Side-chain preferences of a nanobody designed against a MarR family regulator

The target is a DNA-binding transcriptional regulator of the MarR family from Catenuloplanes, possibly a single domain of it. Its site is formed by several helices and the loops adjoining them.

Target sequence: MASDRDPDVAAAVDAAADGLLTAFDDDLPQPLSASQLRAVLALESLPGGVNLRGLADRLGVVLSSASRLSDRLVAAGLLDRRQSDADRREVLVRLSPSGRRFLAEMRARRRERLARVLARMTPDDRAALRRGLEAFREAAD

Starting nanobody: QVQLVESGGGLVQPGRSLRLSCAASGYTYGIIYMAWYRQAPGKQRELVASILGDVFTNYADSVKGRFTISRDNGKNTVYLQMNSLKPEDTAVYYCNVNFSSYWGQGTQVTVSS

Modelled complex:
Amino acid sequence: MASDRDPDVAAAVDAAADGLLTAFDDDLPQPLSASQLRAVLALESLPGGVNLRGLADRLGVVLSSASRLSDRLVAAGLLDRRQSDADRREVLVRLSPSGRRFLAEMRARRRERLARVLARMTPDDRAALRRGLEAFREAAD
Amino acid sequence: QVQLVESGGGLVQPGRSLRLSCAASGYTYGIIYMAWYRQAPGKQRELVASILGDVFTNYADSVKGRFTISRDNGKNTVYLQMNSLKPEDTAVYYCNVNFSSYWGQGTQVTVSS
């Protein structure tokens, strides 16, 4: 019975994702390209940083693309470079302190907008949404 | 305490220019993202221009080629040079830094036909 409605659920999820992108774009524009944002978000979870090959692997791009991305992001102040303590020939890229602050503020603004939408939902619907999203993330692994 | 002070607005005829300034203070760490937004009566606030690290600029389609965002190195000041102004540019202009939820008073720009 539930499987008979998988296309309807997928369409609903797709529509919700589109609505979120549209509802928040005017207040919180993304100043970065999609690839630049993915790089910054990948490094957010890696506080010690990663070498360029590691960044390239995480982004699914060739080394030269990762290098150009990191150069632009370092120039913008979002990333910095450090020589590895373990291997002085190795250069690591990581989020700068200013970059971490930038992301934290961006996320806080986005969550404030989400909170306003969630406040219009019933508590039961919010709980159902949370359960659905948790299950979705687990299944996508 | 963070403060944002916008200035440089005024009443001008179509085709004229204005230069807006925004001074940001109260930050203890680097400001890497600065932006101008505008809000016309009865409309939502919209992005006009942004600058990230003096490297990446972005403009709304309606202002490309007419407006230029810039910042002063060593100062927490962002500028908006507005050329060839149109009545549609009439709005209160606000600056924002690092996507902060704090907004100043803004500066009124009126382009009168």
């Amino acid at each position: 019975m539930a499987s008979d409605r998988d296309p309807d659920v997928a369409a609903a999820v797709d529509a919700a994702a589109d609505g979120l992108l549209t509802a928040f774009d005017d207040d919180l524009p993304q100043p970065l390209s999609a690839s630049q944002l993915r790089a910054v978000l990948a490094l957010e979870s890696l506080p010690g940083g990663v070498n360029l090959r590691g960044l390239a692997d995480r982004l699914g791009v060739v080394l030269s693309s990762a290098s150009r991305l990191s150069d632009r992001l370092v120039a913008a102040g979002l990333l910095d470079r450090r020589q590895s303590d373990a291997d002085r020939r190795e250069v690591l890229v990581r989020l700068s302190p200013s970059g971490r602050r930038f992301l934290a503020e961006m996320r806080a603004r986005r969550r404030e907008r989400l909170a306003r939408v969630l406040a219009r939902m019933t508590p039961d619907d919010r709980a159902a949404l949370r359960r659905g999203l948790e299950a979705f993330r687990e299944a996508a692994d | 305490q963070v403060q944002l002070v916008e200035s440089g607005g005024g009443l001008v005829q179509p085709g004229r220019s204005l230069r807006l300034s925004c001074a940001a203070s109260g930050y203890t760490y680097g400001i890497i993202y600065m932006a101008w937004y505008r809000q016309a009566p009865g409309k939502q606030r919209e992005l006009v221009a942004s600058i990230l690290g003096d490297v990446f600029t972005n403009y709304a389609d309606s202002v490309k080629g007419r407006f230029t965002i810039s910042r002063d190195n060593g100062k927490n000041t962002v500028y908006l040079q507005m050329n060839s102004l149109k009545p549609e540019d009439t709005a209160v202009y606000y600056c924002n830094v690092n996507f902060s939820s704090y907004w100043g008073q803004g500066t009124q720009v009126t382009v009168s036909s």

Residues are numbered sequentially along each chain, not by an antibody convention. The site combines nonpolar target residues, including Pro29, Pro31, Leu32, Ala76, Leu78 and Phe102, with charged ones such as Arg101, Glu105 and Arg109. All structures and binding outcomes are computed, and none is measured.

1. The first edit is Leu52Ala, in CDR2, where the leucine rests against target Leu32 and Phe102. It is predicted to hurt binding. The variant has no reliable pose, possibly because alanine is too short to reach this nonpolar patch.

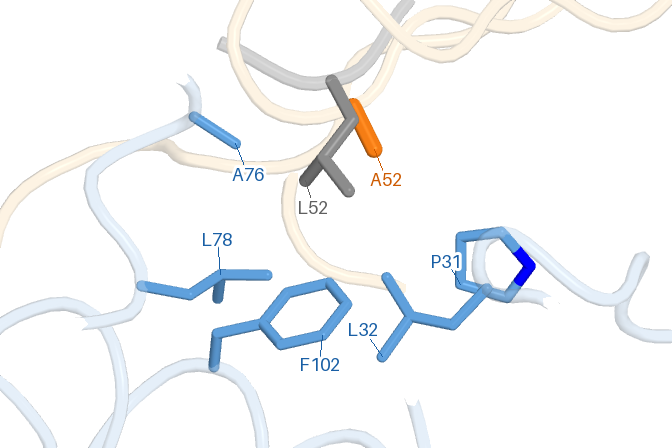
Leu52Ala, with the old side chain gray, the new one orange, and target residues including Leu32 and Phe102 blue. Dashes in these pictures mark polar contacts in a single prediction; the description keeps to bonds found in a majority of the models.

2. Gly30Tyr replaces a CDR1 glycine that grazes target Ser98. Predicted affinity rises sharply, and the edit is kept. The tyrosine only brushes target Ser98 and Arg101, while binder Asn98 gains contact with target Glu105 and binder Phe99 loses target Pro29. These small changes do not explain so large a gain.

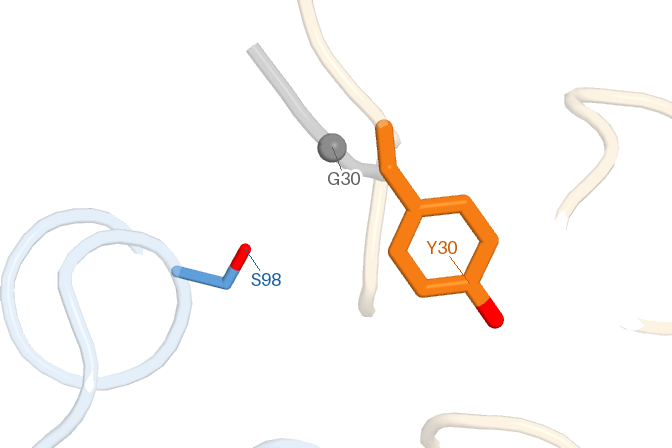
Gly30Tyr beside target Ser98.

3. Tyr29Arg removes a CDR1 ring lying against target Arg101. Given this edit, the variant is expected to bind far more weakly than the best design so far. It cannot be placed with confidence, plausibly because two repelling positive charges replace a ring-to-arginine contact.

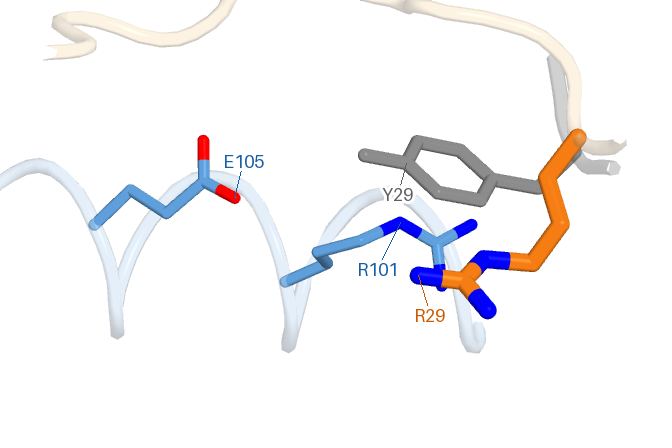
Tyr29Arg with target Arg101 and Glu105.

4. Leu52Phe enlarges the CDR2 leucine, which now touches target Leu32, Leu78 and Phe102. In this binder, the edit reduces predicted binding. The ring keeps those partners and adds target Pro31, suggesting that shape matters more here than added contact.

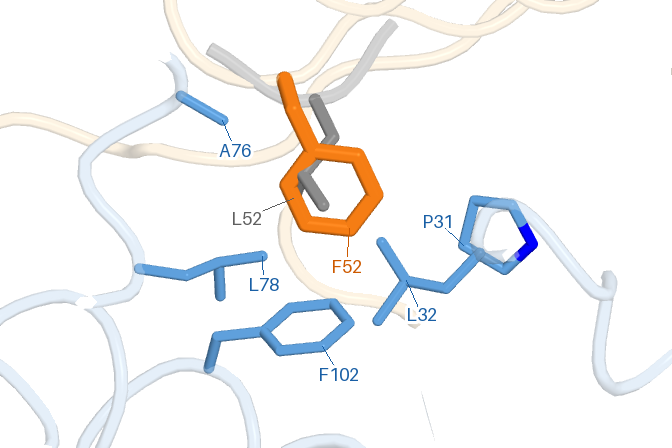
Leu52Phe among target Pro31, Leu32, Leu78 and Phe102.

5. Phe56Thr alters a CDR2 residue spanning target Leu32, Gln36, Arg72, Leu73 and Ala76. Applied to this binder, it is predicted to be highly detrimental. No dependable pose emerges, and the small, polar threonine probably cannot cover the same surface.

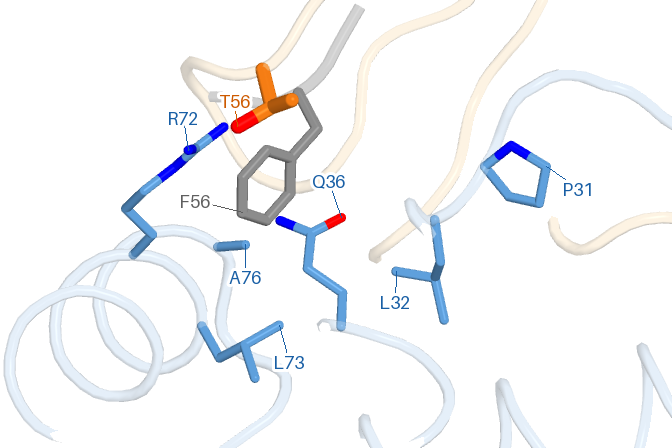
Phe56Thr with target Leu32, Gln36, Arg72, Leu73 and Ala76.

6. Consider next Tyr29His, again at the CDR1 contact with target Arg101. Predicted binding hardly changes, and tyrosine stays. Histidine also lies against Arg101, so a flat ring may be what this position needs.

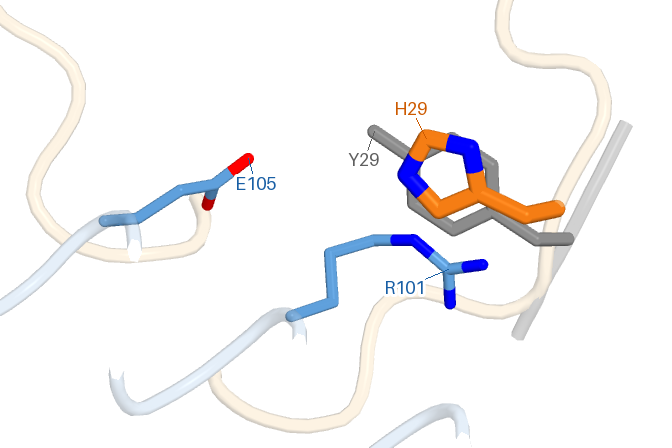
Tyr29His with target Arg101 and Glu105.

7. Ile32Phe/Phe99Asp changes a CDR1 isoleucine touching target Gly77, Leu78, Ser98 and Phe102, and a CDR3 phenylalanine touching target Leu28, Phe102 and Met106. Predicted affinity falls steeply, and the pose becomes uncertain. Crowding at position 32 or a charge against nonpolar surface at position 99 could be responsible, but the trial cannot separate them.

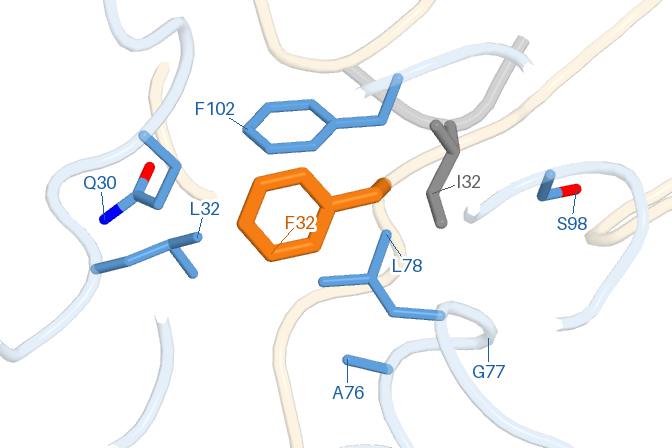
Ile32Phe among target Gly77, Leu78, Ser98 and Phe102.

8. Phe99Ser removes the same CDR3 ring from target Leu28, Phe102 and Met106. The variant is expected to bind about as well as the best design so far, and is not adopted. Serine only skims target Phe102 and Arg109, while CDR2 contacts shift and binder Tyr29 gains a hydrogen bond to target Glu105. The ring appears dispensable, perhaps because other contacts compensate.

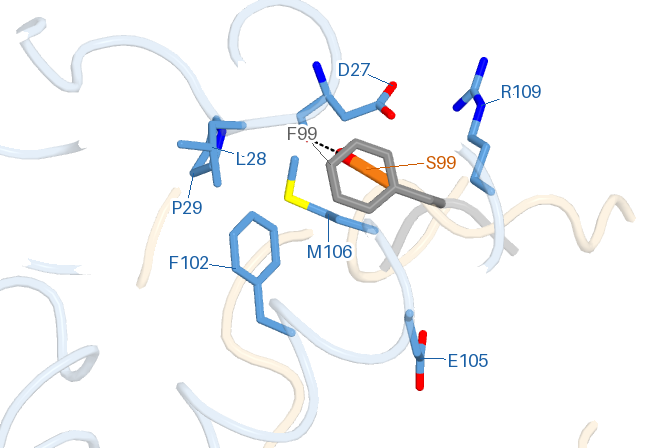
Phe99Ser with target Leu28, Phe102, Met106 and Arg109.

9. Asn96Trp replaces a CDR3 residue with no steady target contact. In this binder, it boosts predicted binding and is carried forward. The tryptophan and binder Tyr33 both meet target Pro29, and binder Tyr29 hydrogen-bonds to target Glu105, as does the Tyr30 backbone to target Ser98. Nonpolar cover for the proline may help, although binder Tyr33, Leu47 and Leu52 give up other contacts.

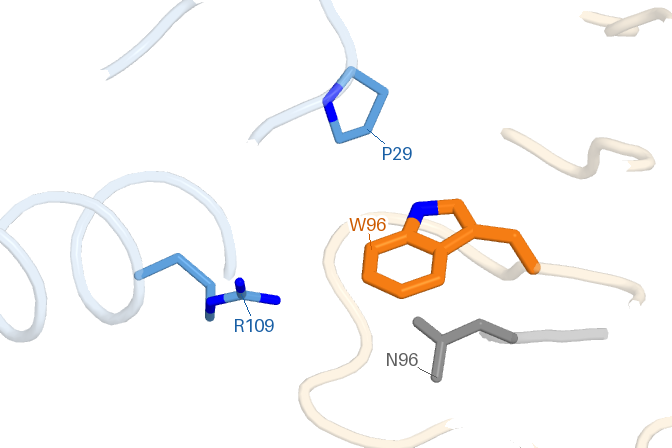
Asn96Trp with target Pro29 and Arg109.

10. Trp96Val shrinks the residue that now rests on target Pro29. The edit is predicted to be roughly neutral, and tryptophan is retained. Valine scarcely reaches the proline, while binder Ser101 gains contact with target Arg109. Nonpolar character may therefore count for more than size at position 96.

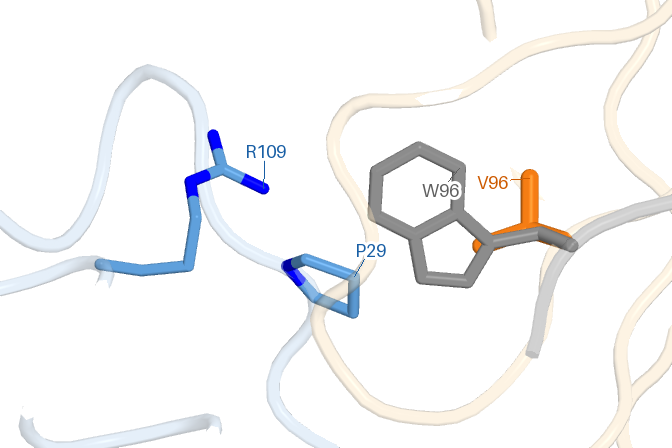
Trp96Val with target Pro29 and Arg109.

11. The next edit is Gly53Tyr, at a CDR2 glycine in faint contact with target Ala76. It is predicted to hurt binding severely. With no trustworthy pose, the cause is uncertain, but there may be no room for a ring.

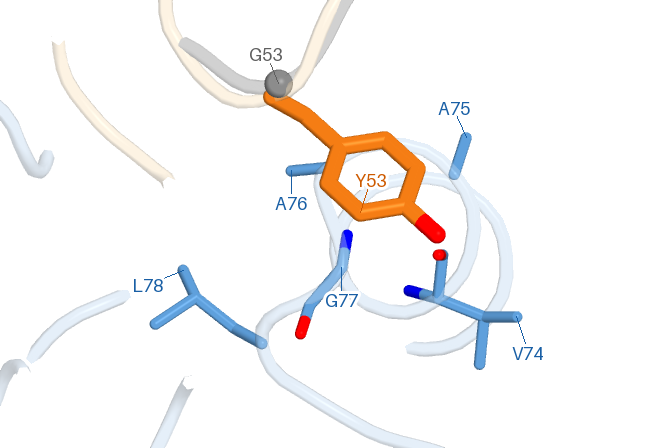
Gly53Tyr laid onto the earlier design's pose, near target Ala75, Ala76 and Gly77.

12. Gly53Arg puts a flexible, charged side chain on the same glycine beside target Ala76. Predicted affinity drops sharply, again without a reliable pose. Two such different failures suggest tight space, or a backbone shape that depends on glycine.

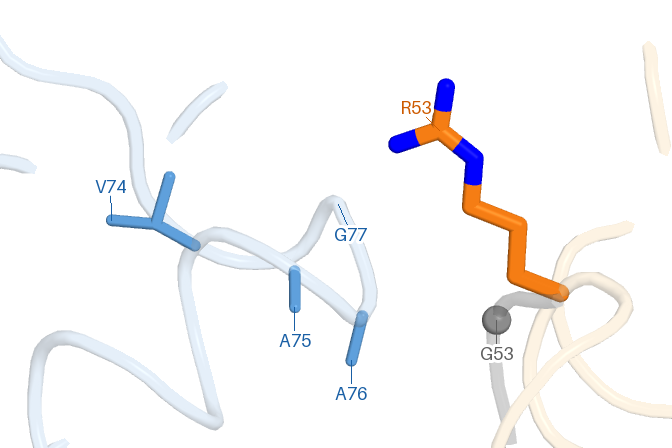
Gly53Arg near target Val74, Ala75, Ala76 and Gly77.

13. Ile32Arg replaces the CDR1 isoleucine seated on target Gly77, Leu78, Ser98 and Phe102. Given this edit, binding is expected to fall short of the best design so far. Arginine hydrogen-bonds to Ser98 but loses Phe102, and binder Tyr30, Tyr33 and Asn98 also lose contacts. The polar bond apparently does not repay the lost nonpolar fit.

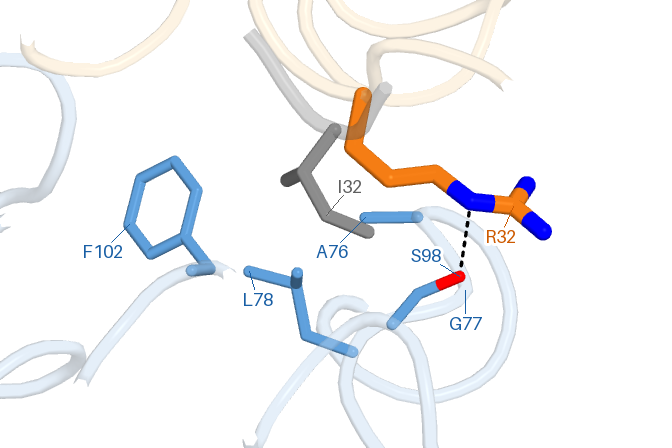
Ile32Arg among target Gly77, Leu78, Ser98 and Phe102.

14. Phe99Trp/Ser101Ile changes two CDR3 residues. The phenylalanine now touches target Pro29, Pro31, Phe102, Glu105, Met106 and Arg109, and its backbone hydrogen-bonds to that arginine, which the serine only grazes. In this binder, the pair improves predicted binding, and both edits are kept. Tryptophan retains these contacts except Pro29 and the hydrogen bond, while isoleucine settles against target Leu28 and Arg109. Added nonpolar surface is a plausible cause, though neither edit can be credited alone.

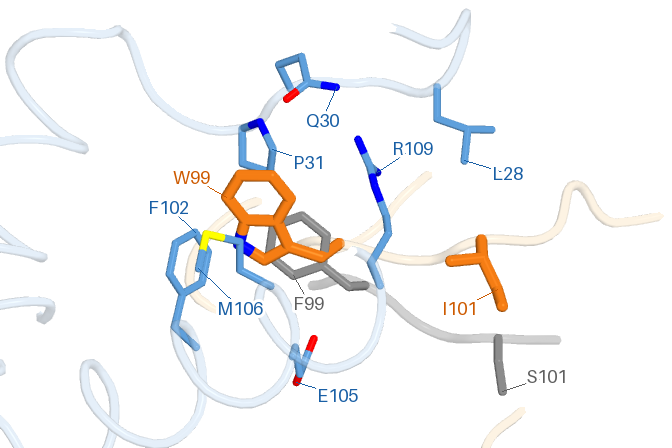
Phe99Trp/Ser101Ile with target Leu28, Pro31, Phe102, Met106 and Arg109.

15. Asn98Trp replaces a CDR3 asparagine that touches target Phe102 and hydrogen-bonds to target Glu105. Applied here, it is predicted to be strongly detrimental. The new ring reaches target Pro31 and trades the Glu105 bond for one to the Phe102 backbone. Binder Trp99 loses target Pro31 and Phe102, and binder Leu52 loses target Leu32, suggesting that the added bulk displaces its neighbors.

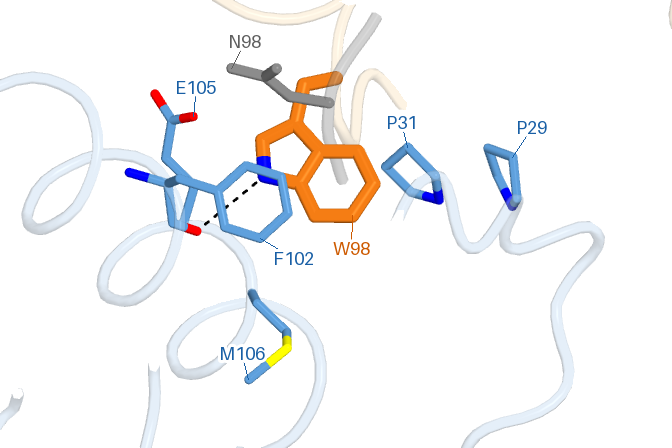
Asn98Trp with target Pro31, Phe102 and Glu105.

16. Consider Leu52Ile, where the CDR2 leucine now contacts target Leu32 and Ala76. It is predicted to weaken binding. Isoleucine makes only glancing contact with these and with target Pro31, Gln36 and Leu78, and target Ala75 passes from binder Phe56 to Val55. Branching nearer the backbone probably spoils the fit.

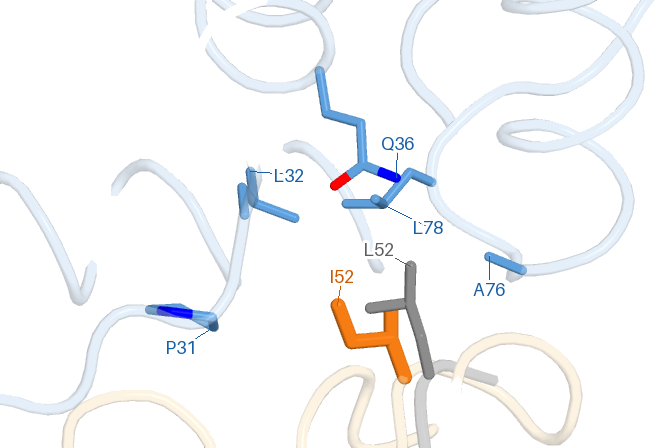
Leu52Ile among target Pro31, Leu32, Gln36, Ala76 and Leu78.

17. Leu52Arg places a charge at the same contact with target Leu32 and Ala76. Predicted affinity falls greatly. Arginine keeps both partners and hydrogen-bonds to target Gln36 and the Pro31 backbone, so the contacts alone do not explain the loss. Partly burying the charge may cost more than these bonds return.

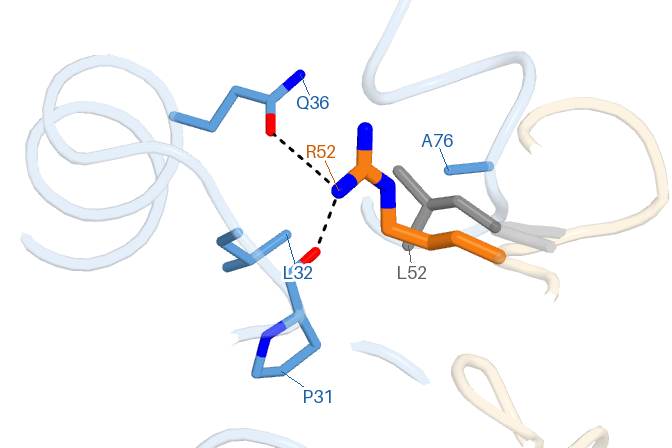
Leu52Arg among target Pro31, Leu32, Gln36 and Ala76.

The best design overall carries Gly30Tyr/Asn96Trp/Phe99Trp/Ser101Ile. It is predicted to bind far better than the starting nanobody, and its interface is modelled with moderate confidence.

Final sequence: QVQLVESGGGLVQPGRSLRLSCAASGYTYYIIYMAWYRQAPGKQRELVASILGDVFTNYADSVKGRFTISRDNGKNTVYLQMNSLKPEDTAVYYCWVNWSIYWGQGTQVTVSS

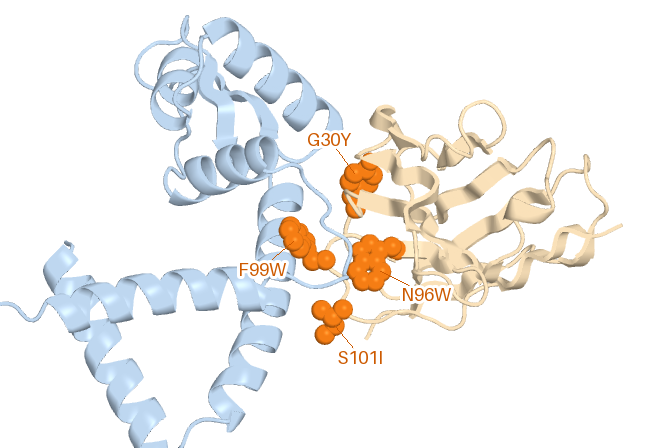
The final complex, with the target pale blue, the binder pale orange and side chains that differ from the start as orange spheres.

The predictions favor a closely fitted nonpolar core in which binder Ile32 meets target Leu78 and Phe102, Leu52 meets target Leu32 and Ala76, and Phe56 covers target Arg72 and Ala76. In CDR1, they favor tyrosine or histidine at position 29 against target Arg101, and tyrosine at position 30 for reasons that remain unclear. In CDR3, they favor a nonpolar residue at position 96 near target Pro29, a compact asparagine at 98 bonded to target Glu105, and Trp99 together with Ile101 beside target Arg109, although position 99 also tolerates serine. They disfavor arginine at binder positions 29, 32 and 52, large side chains at 53, tryptophan at 98 and threonine at 56. At position 52, even a close chemical relative of leucine is expected to weaken binding.